# A nanobody against an ANTAR domain-containing protein

Target, an ANTAR domain-containing protein from Desulfovibrionaceae: MVNCHETPNWSQSEQRELLDAGRAVLLSLGEGRLAREYCRQAAATSSREELTELLLTCLASRRSPSSRRPR

Starting nanobody: QVQLVESGGALVQPGGSLRLSCAASGFTVSDYVMRWYRQAPGKEREWVAYILFDGDTTSYEDSVKGRFTISRDDARNTVYLQMNSLKPEDTAVYYCAKRGDLFSDEPLSSWGQGTQVTVSS

The predicted pose of the binder on its target:
Amino acid sequence: MVNCHETPNWSQSEQRELLDAGRAVLLSLGEGRLAREYCRQAAATSSREELTELLLTCLASRRSPSSRRPR
Amino acid sequence: QVQLVESGGALVQPGGSLRLSCAASGFTVSDYVMRWYRQAPGKEREWVAYILFDGDTTSYEDSVKGRFTISRDDARNTVYLQMNSLKPEDTAVYYCAKRGDLFSDEPLSSWGQGTQVTVSS
């Protein structure tokens, strides 16, 4: 099971719910490795929009090994 | 060596405009989602805007929507923040940021030194 051991000082707020939802999306797609990396990089986010952008980046990395994003 | 250098901050009157620049070196800005943050005195740093890899898809914090525009010049490896209709509550140090690569041992985020924007009459 992949989880976010080192989440930032996220409270019982909407931000925690969004973090967990993004992790669940990646796990539902079979992307355990990406889900762990998503949680790791979430430590550098402090807003809903940043976390949404991180999830979008993770999802985009699935579609192309030759994408402009390095693996 | 990743480096981000912000410039263009100034003292302006309410209603004024400024354009901030973020010159990047050590990486190509179009390979990353680039972001602007700001930190007002006594407050935590807060996200302001980001621009996705395509250079066209952008997002903004609610209080700046319609007033601020993030953009990118790939030839100059530079990110901009156009700020219009400035308000005293926009007073802050503004930072440009790059998120770390997925699966990299490098820092989770890289930041510049910041540029001071002061909106006061």

The site is mostly helical, with acidic target residues Glu37, Glu49, Glu50 and Glu53 alongside polar Gln41 and Thr57. The nanobody meets it with all three CDR loops and part of its framework. Numbering is sequential along each chain, without an antibody scheme.

All structures and binding outcomes here are computed from predicted interfaces, not measured. Each variant is made from the baseline, the best design so far, and compared with it.

## CDR3 and CDR2

Which direction does predicted binding move with F103K/S104Q?

Sharply downward. In the binder's CDR3, Phe103 rests against target Arg33, Leu34 and Glu37, while Ser104 makes a backbone hydrogen bond to target Arg40. The variant cannot be placed reliably. Lysine may be a poor substitute for the flat ring, but either swap could be responsible.

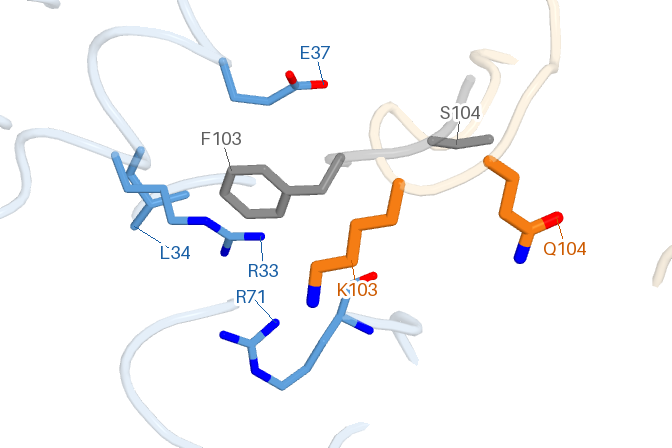
F103K/S104Q laid onto the earlier pose, with old side chains gray, new ones orange, and target Arg33, Leu34, Glu37 and Arg71 blue. These views use one predicted model apiece and draw its polar contacts as dashes; the description keeps to bonds found in a majority of the models.

How would S59R/G100L change the binder's engagement with the target?

It greatly weakens predicted engagement. Binder Ser59 in CDR2 and Gly100 in CDR3 only graze target Glu49 and Gln41, respectively. With much larger side chains there, no convincing complex emerges, perhaps because of crowding.

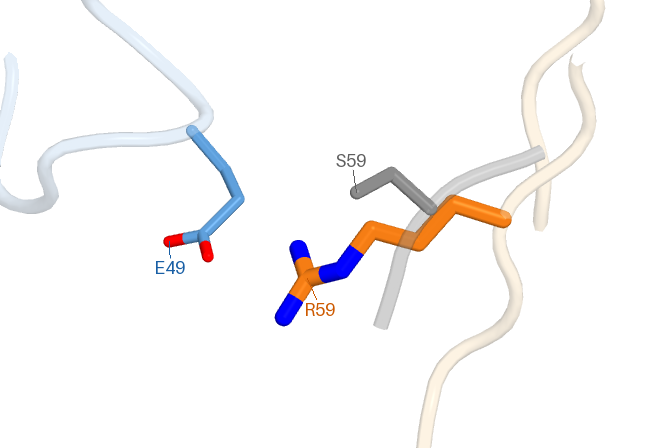
S59R beside target Glu49.

Is G100S expected to be affinity-enhancing or affinity-reducing?

Expected to be enhancing, and it becomes the baseline. Where glycine only brushes target Gln41, serine forms a hydrogen bond, plausibly gaining a polar contact with little added bulk.

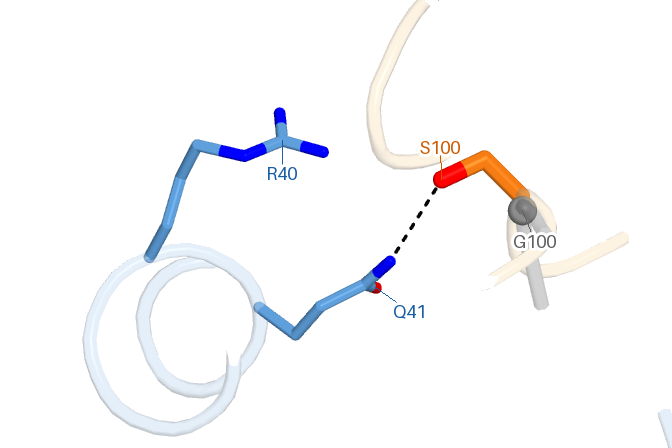
G100S with target Arg40 and Gln41.

Suppose F53Y/D101R were present. Would the nanobody become a poorer binder?

No, a better one is predicted, and both swaps join the baseline. Binder residue 53, in CDR2, moves its ring from target Pro70 to Arg71. Binder Arg101, like the aspartate it replaces, touches target Arg71 and makes a backbone hydrogen bond to target Gln41. Such similar contacts do not explain the gain, though positive charge may suit the site's glutamates.

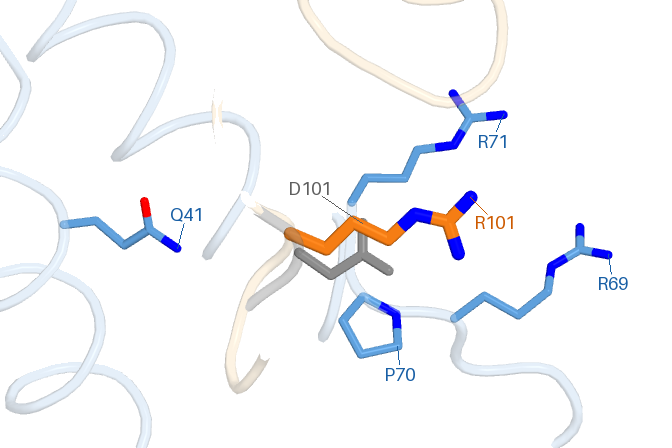
D101R with target Gln41, Arg69, Pro70 and Arg71.

Which way does predicted binding move with S104A?

It stays about flat, so the baseline keeps serine. Binder residue 104 loses its backbone hydrogen bond to target Arg40, and binder Ser100 loses its bond to target Gln41. Neither bond appears essential.

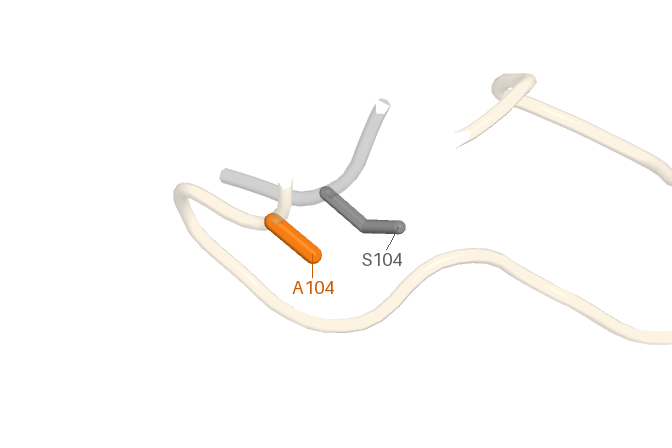
S104A in close-up, with no target residue near enough to draw.

## The loops facing the target's glutamates

How would R35N/R101H change engagement?

Modelled engagement becomes far weaker. Binder Arg35, in CDR1, forms salt bridges with target Glu50 and Glu53, while binder Arg101 contacts target Gln41 and Arg71. The variant has no dependable pose. Neutral asparagine cannot replace those salt bridges, a plausible cause that is not separated from the histidine swap.

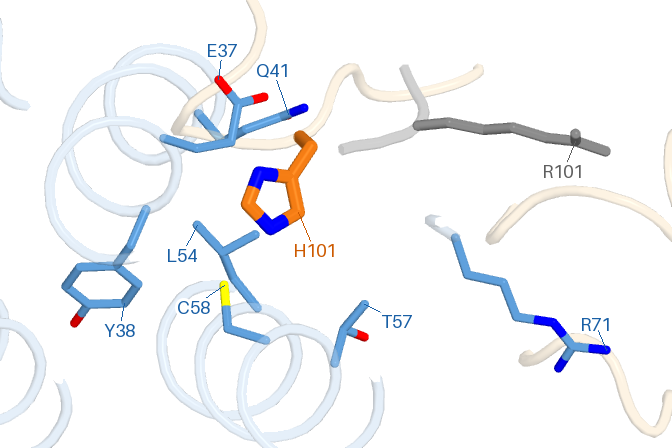
R101H laid onto the earlier pose, near target Glu37, Gln41 and Arg71.

Is R101Y/F103N expected to enhance or reduce affinity?

A large reduction is expected. The binder gives up Arg101's charge and the Phe103 ring that lies on target Arg33, Leu34 and Glu37, and its placement becomes uncertain. Small, polar asparagine probably covers that patch poorly, although the tyrosine may also contribute.

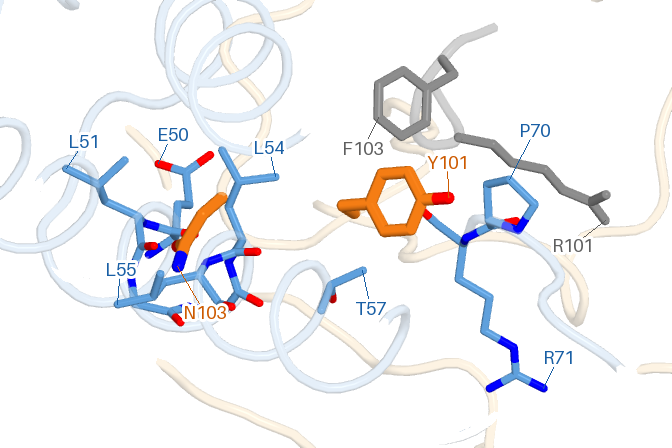
R101Y/F103N laid onto the earlier pose, with target residues including Glu53, Leu54, Thr57 and Arg71.

Suppose the binder carried Y53F/L102V. Would it bind more poorly?

Yes, far more poorly by prediction. Binder Leu102 nestles against target Glu37, Thr57, Cys58 and Pro70, and binder Tyr53 against target Arg71. No reliable arrangement remains. Shorter valine may fail to span leucine's patch, but the tyrosine hydroxyl is lost too.

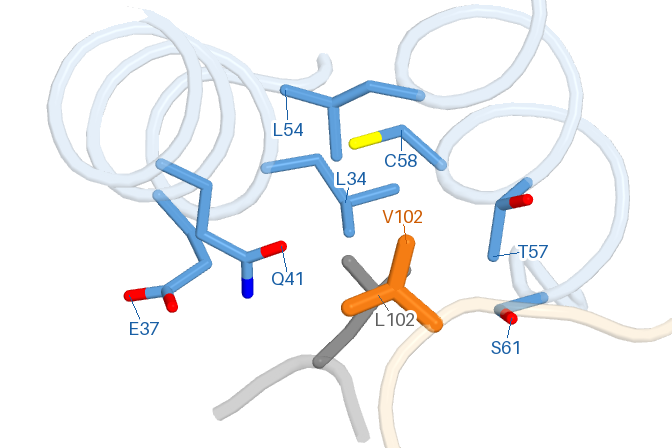
L102V among target Leu34, Glu37, Thr57 and Cys58.

In which direction does Y50H/Y53W move computed binding?

Steeply downward. In CDR2, binder Tyr50 lies along target Glu49 and Glu53, and binder Tyr53 meets target Arg71. With one ring smaller and the other larger, the complex is poorly defined, suggesting that aromatic character alone is not enough for this pair.

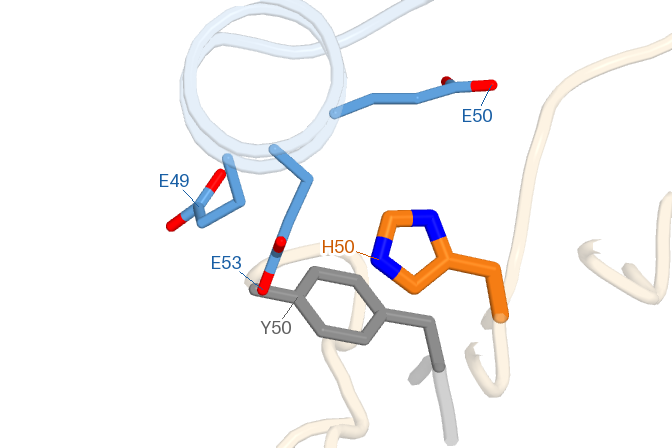
Y50H with target Glu49, Glu50 and Glu53.

How would V33N/S100G change engagement with the target?

It strengthens predicted engagement, and both swaps enter the baseline. In CDR1, Val33 merely leans on target Glu53, whereas Asn33 hydrogen-bonds to target Glu53 and Thr57. Restoring binder Gly100 gives up serine's bond to target Gln41.

The pose also shifts. Binder Leu52 reaches target Leu56 and binder Tyr53 bonds to the backbone of target Ala60, while framework Tyr37 and Trp47 lose some packing. An amide seems well suited to its polar neighbours, though glycine's flexibility could also help the binder settle.

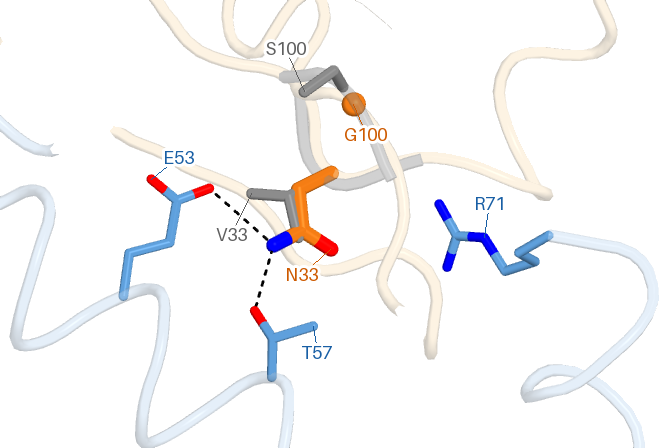
V33N/S100G with target Glu53, Thr57 and Arg71, the old binder laid onto the new pose.

## The aromatic residues and their neighbours

Is Y32A/F103V expected to be affinity-enhancing or affinity-reducing?

Expected to be strongly reducing. Binder Tyr32, in CDR1, has no consistent target contact, while binder Phe103 now covers target Arg69 as well as Arg33, Leu34 and Glu37. The variant finds no clear position. Valine may cover too little, and alanine could remove support within the binder.

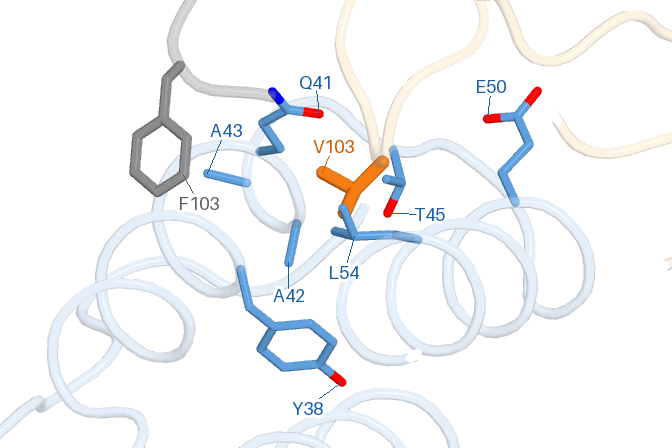
F103V laid onto the earlier pose, with target residues including Tyr38, Gln41 and Leu54.

Suppose N33I/Y53F were present. Would this be a poorer binder?

Yes, a much poorer one is predicted. Binder Ile33 touches target Glu53 without asparagine's hydrogen bonds. Binder Tyr53 bonds to the backbone of target Ala60 and Ser61, but phenylalanine lacks the hydroxyl and lies against target Arg71 in a shifted pose. Together, the lost polar groups probably help hold the baseline's orientation.

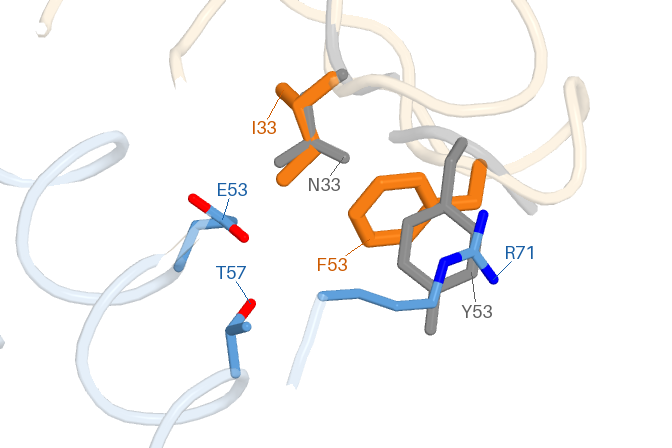
N33I/Y53F with target Glu53, Thr57 and Arg71, the old binder laid onto the new pose.

Which direction does predicted binding take with R101D/F103Y?

Far downward. Binder Asp101 contacts target Arg71 instead of Gln41 and Pro70. Binder Tyr103 keeps target Arg33 and Glu37 but loses Leu34, and as the pose moves, binder Tyr53 loses its bonds to the target backbone. Charge reversal, the added hydroxyl or both may disturb the fit.

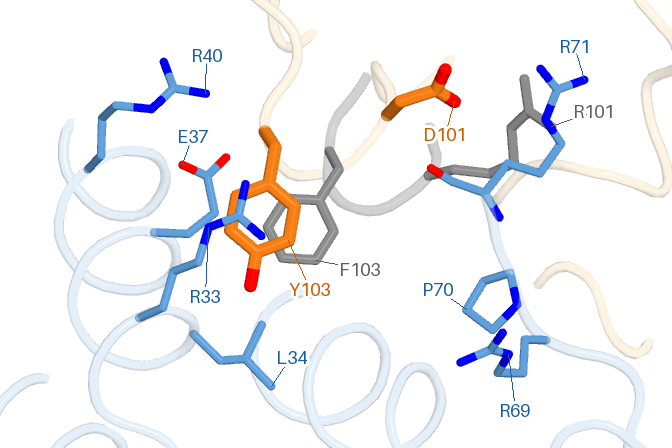
R101D/F103Y with target Arg33, Leu34, Glu37, Pro70 and Arg71.

What would F103D do to engagement?

It severely weakens modelled engagement, leaving no trustworthy pose. This lone swap isolates binder position 103. Aspartate removes the ring from target Arg33, Leu34, Glu37 and Arg69 and would bring negative charge near that glutamate, so lost packing and repulsion are both plausible.

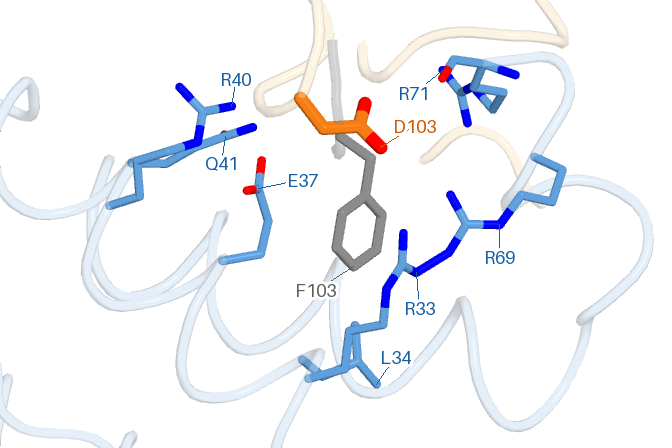
F103D laid onto the earlier pose, near target Arg33, Leu34, Glu37 and Arg69.

## Around target Thr57

Is N33D/L102M expected to raise or lower affinity?

Expected to lower it greatly. Binder Asn33 bonds to target Glu53 and Thr57, and binder Leu102 fits against target Glu37, Thr57 and Cys58. The variant cannot be positioned with confidence. Aspartate lacks the amide's hydrogen-bond donor and may repel target Glu53, while flexible methionine may fit less snugly.

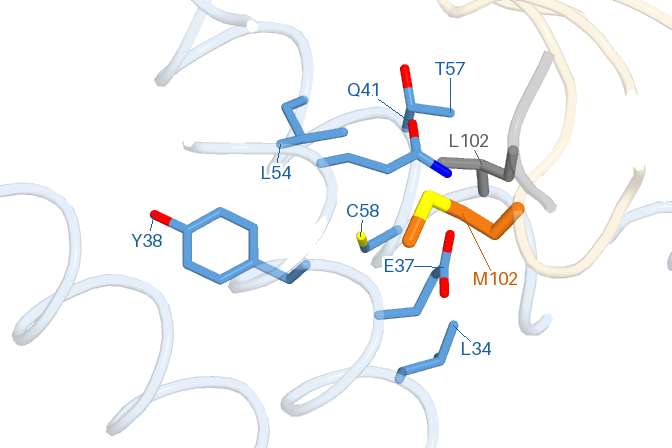
L102M among target Glu37, Leu54, Thr57 and Cys58.

Suppose N33D/R99L were introduced. Would the nanobody bind more poorly?

Yes, predicted binding is far poorer, with no settled pose. Aspartate again replaces the amide facing target Glu53 and Thr57, and leucine's side chain cannot reproduce binder Arg99's hydrogen bond to target Gln41. Both swaps make the binder more negative, which probably suits this acidic patch badly.

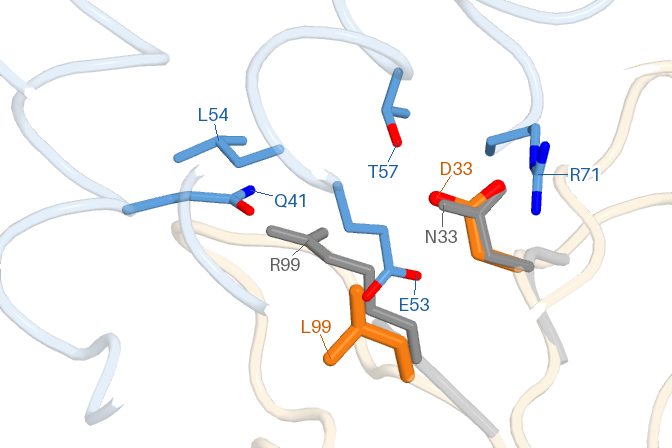
N33D/R99L laid onto the earlier pose, near target Gln41, Glu53 and Thr57.

Which way does computed binding move with L102Y?

A long way down. Binder Tyr102 keeps target Thr57 but trades Glu37 and Cys58 for Gln41, Glu53, Leu54 and a backbone bond with Arg71. The binder shifts, and its Tyr37, Tyr53 and Arg99 lose hydrogen bonds. The ring seems too bulky for leucine's place, and new contacts do not compensate.

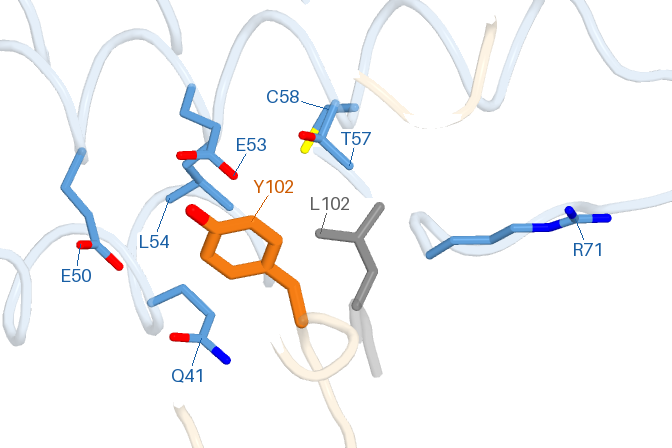
L102Y with target Gln41, Glu53, Leu54, Thr57 and Arg71.

How would N33Y/L52Y alter engagement?

Predicted engagement is much weaker. Binder Tyr33 rests on target Glu53 without asparagine's hydrogen bonds, and binder residue 52 leaves target Leu56 to bond with Thr57. The altered pose also breaks binder Arg35's salt bridge to target Glu53. One or both rings may be too large here.

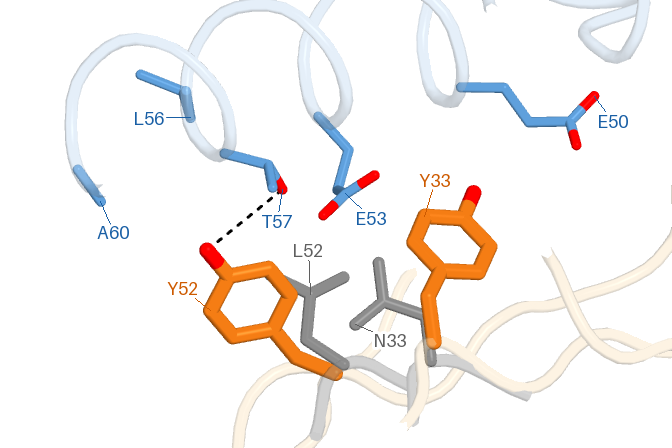
N33Y/L52Y with target Glu53, Leu56 and Thr57, the old binder laid onto the new pose.

Is R101P/L102I expected to be affinity-enhancing or affinity-reducing?

Expected to be strongly reducing. Binder Ile102 keeps leucine's packing partners and gains a backbone bond to target Gln41, but binder Pro101 makes no lasting contact. The pose changes, costing binder Tyr53 and Phe103 their hydrogen bonds. Proline, rigid and lacking a backbone NH, may distort CDR3, though isoleucine could share the blame.

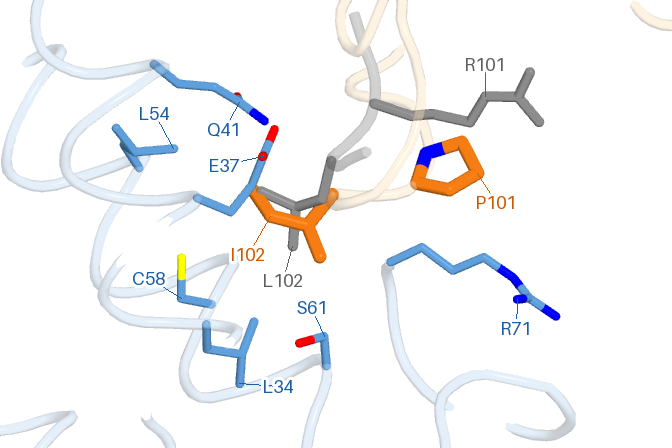
R101P/L102I with target Glu37, Gln41 and Cys58.

## The whole interface

The best design is the baseline reached with V33N/S100G. It differs from the start by V33N/F53Y/D101R and ranks far above it, with a moderately confident predicted interface.

Final nanobody: QVQLVESGGALVQPGGSLRLSCAASGFTVSDYNMRWYRQAPGKEREWVAYILYDGDTTSYEDSVKGRFTISRDDARNTVYLQMNSLKPEDTAVYYCAKRGRLFSDEPLSSWGQGTQVTVSS

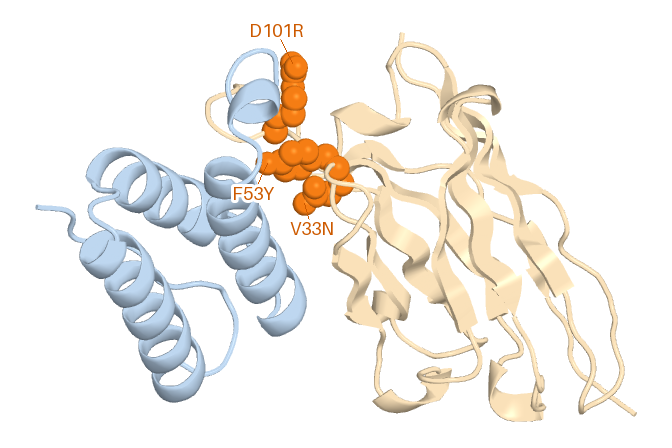
The final complex, target pale blue and binder pale orange, with the V33N/F53Y/D101R side chains as orange spheres.

The predictions favor hydrophobic CDR3 side chains of particular shapes: Leu102 against target Glu37, Thr57 and Cys58, and Phe103 across target Arg33, Leu34 and Glu37. Single swaps support both choices.

Paired swaps give less direct support to the binder's polar positions. They favor a neutral amide at 33 for target Glu53 and Thr57, tyrosine at 53 for the target backbone at Ala60 and Ser61, and arginines at 35, 99 and 101 facing target Glu53 or Gln41. Binder Tyr50 and Leu52 supply further packing. Small residues suit binder positions 100 and 104.

The predictions argue against adding negative charge near the target's glutamates, removing the ring at binder position 103, or putting bulky rings in place of the binder's Asn33, Leu52 and especially Leu102.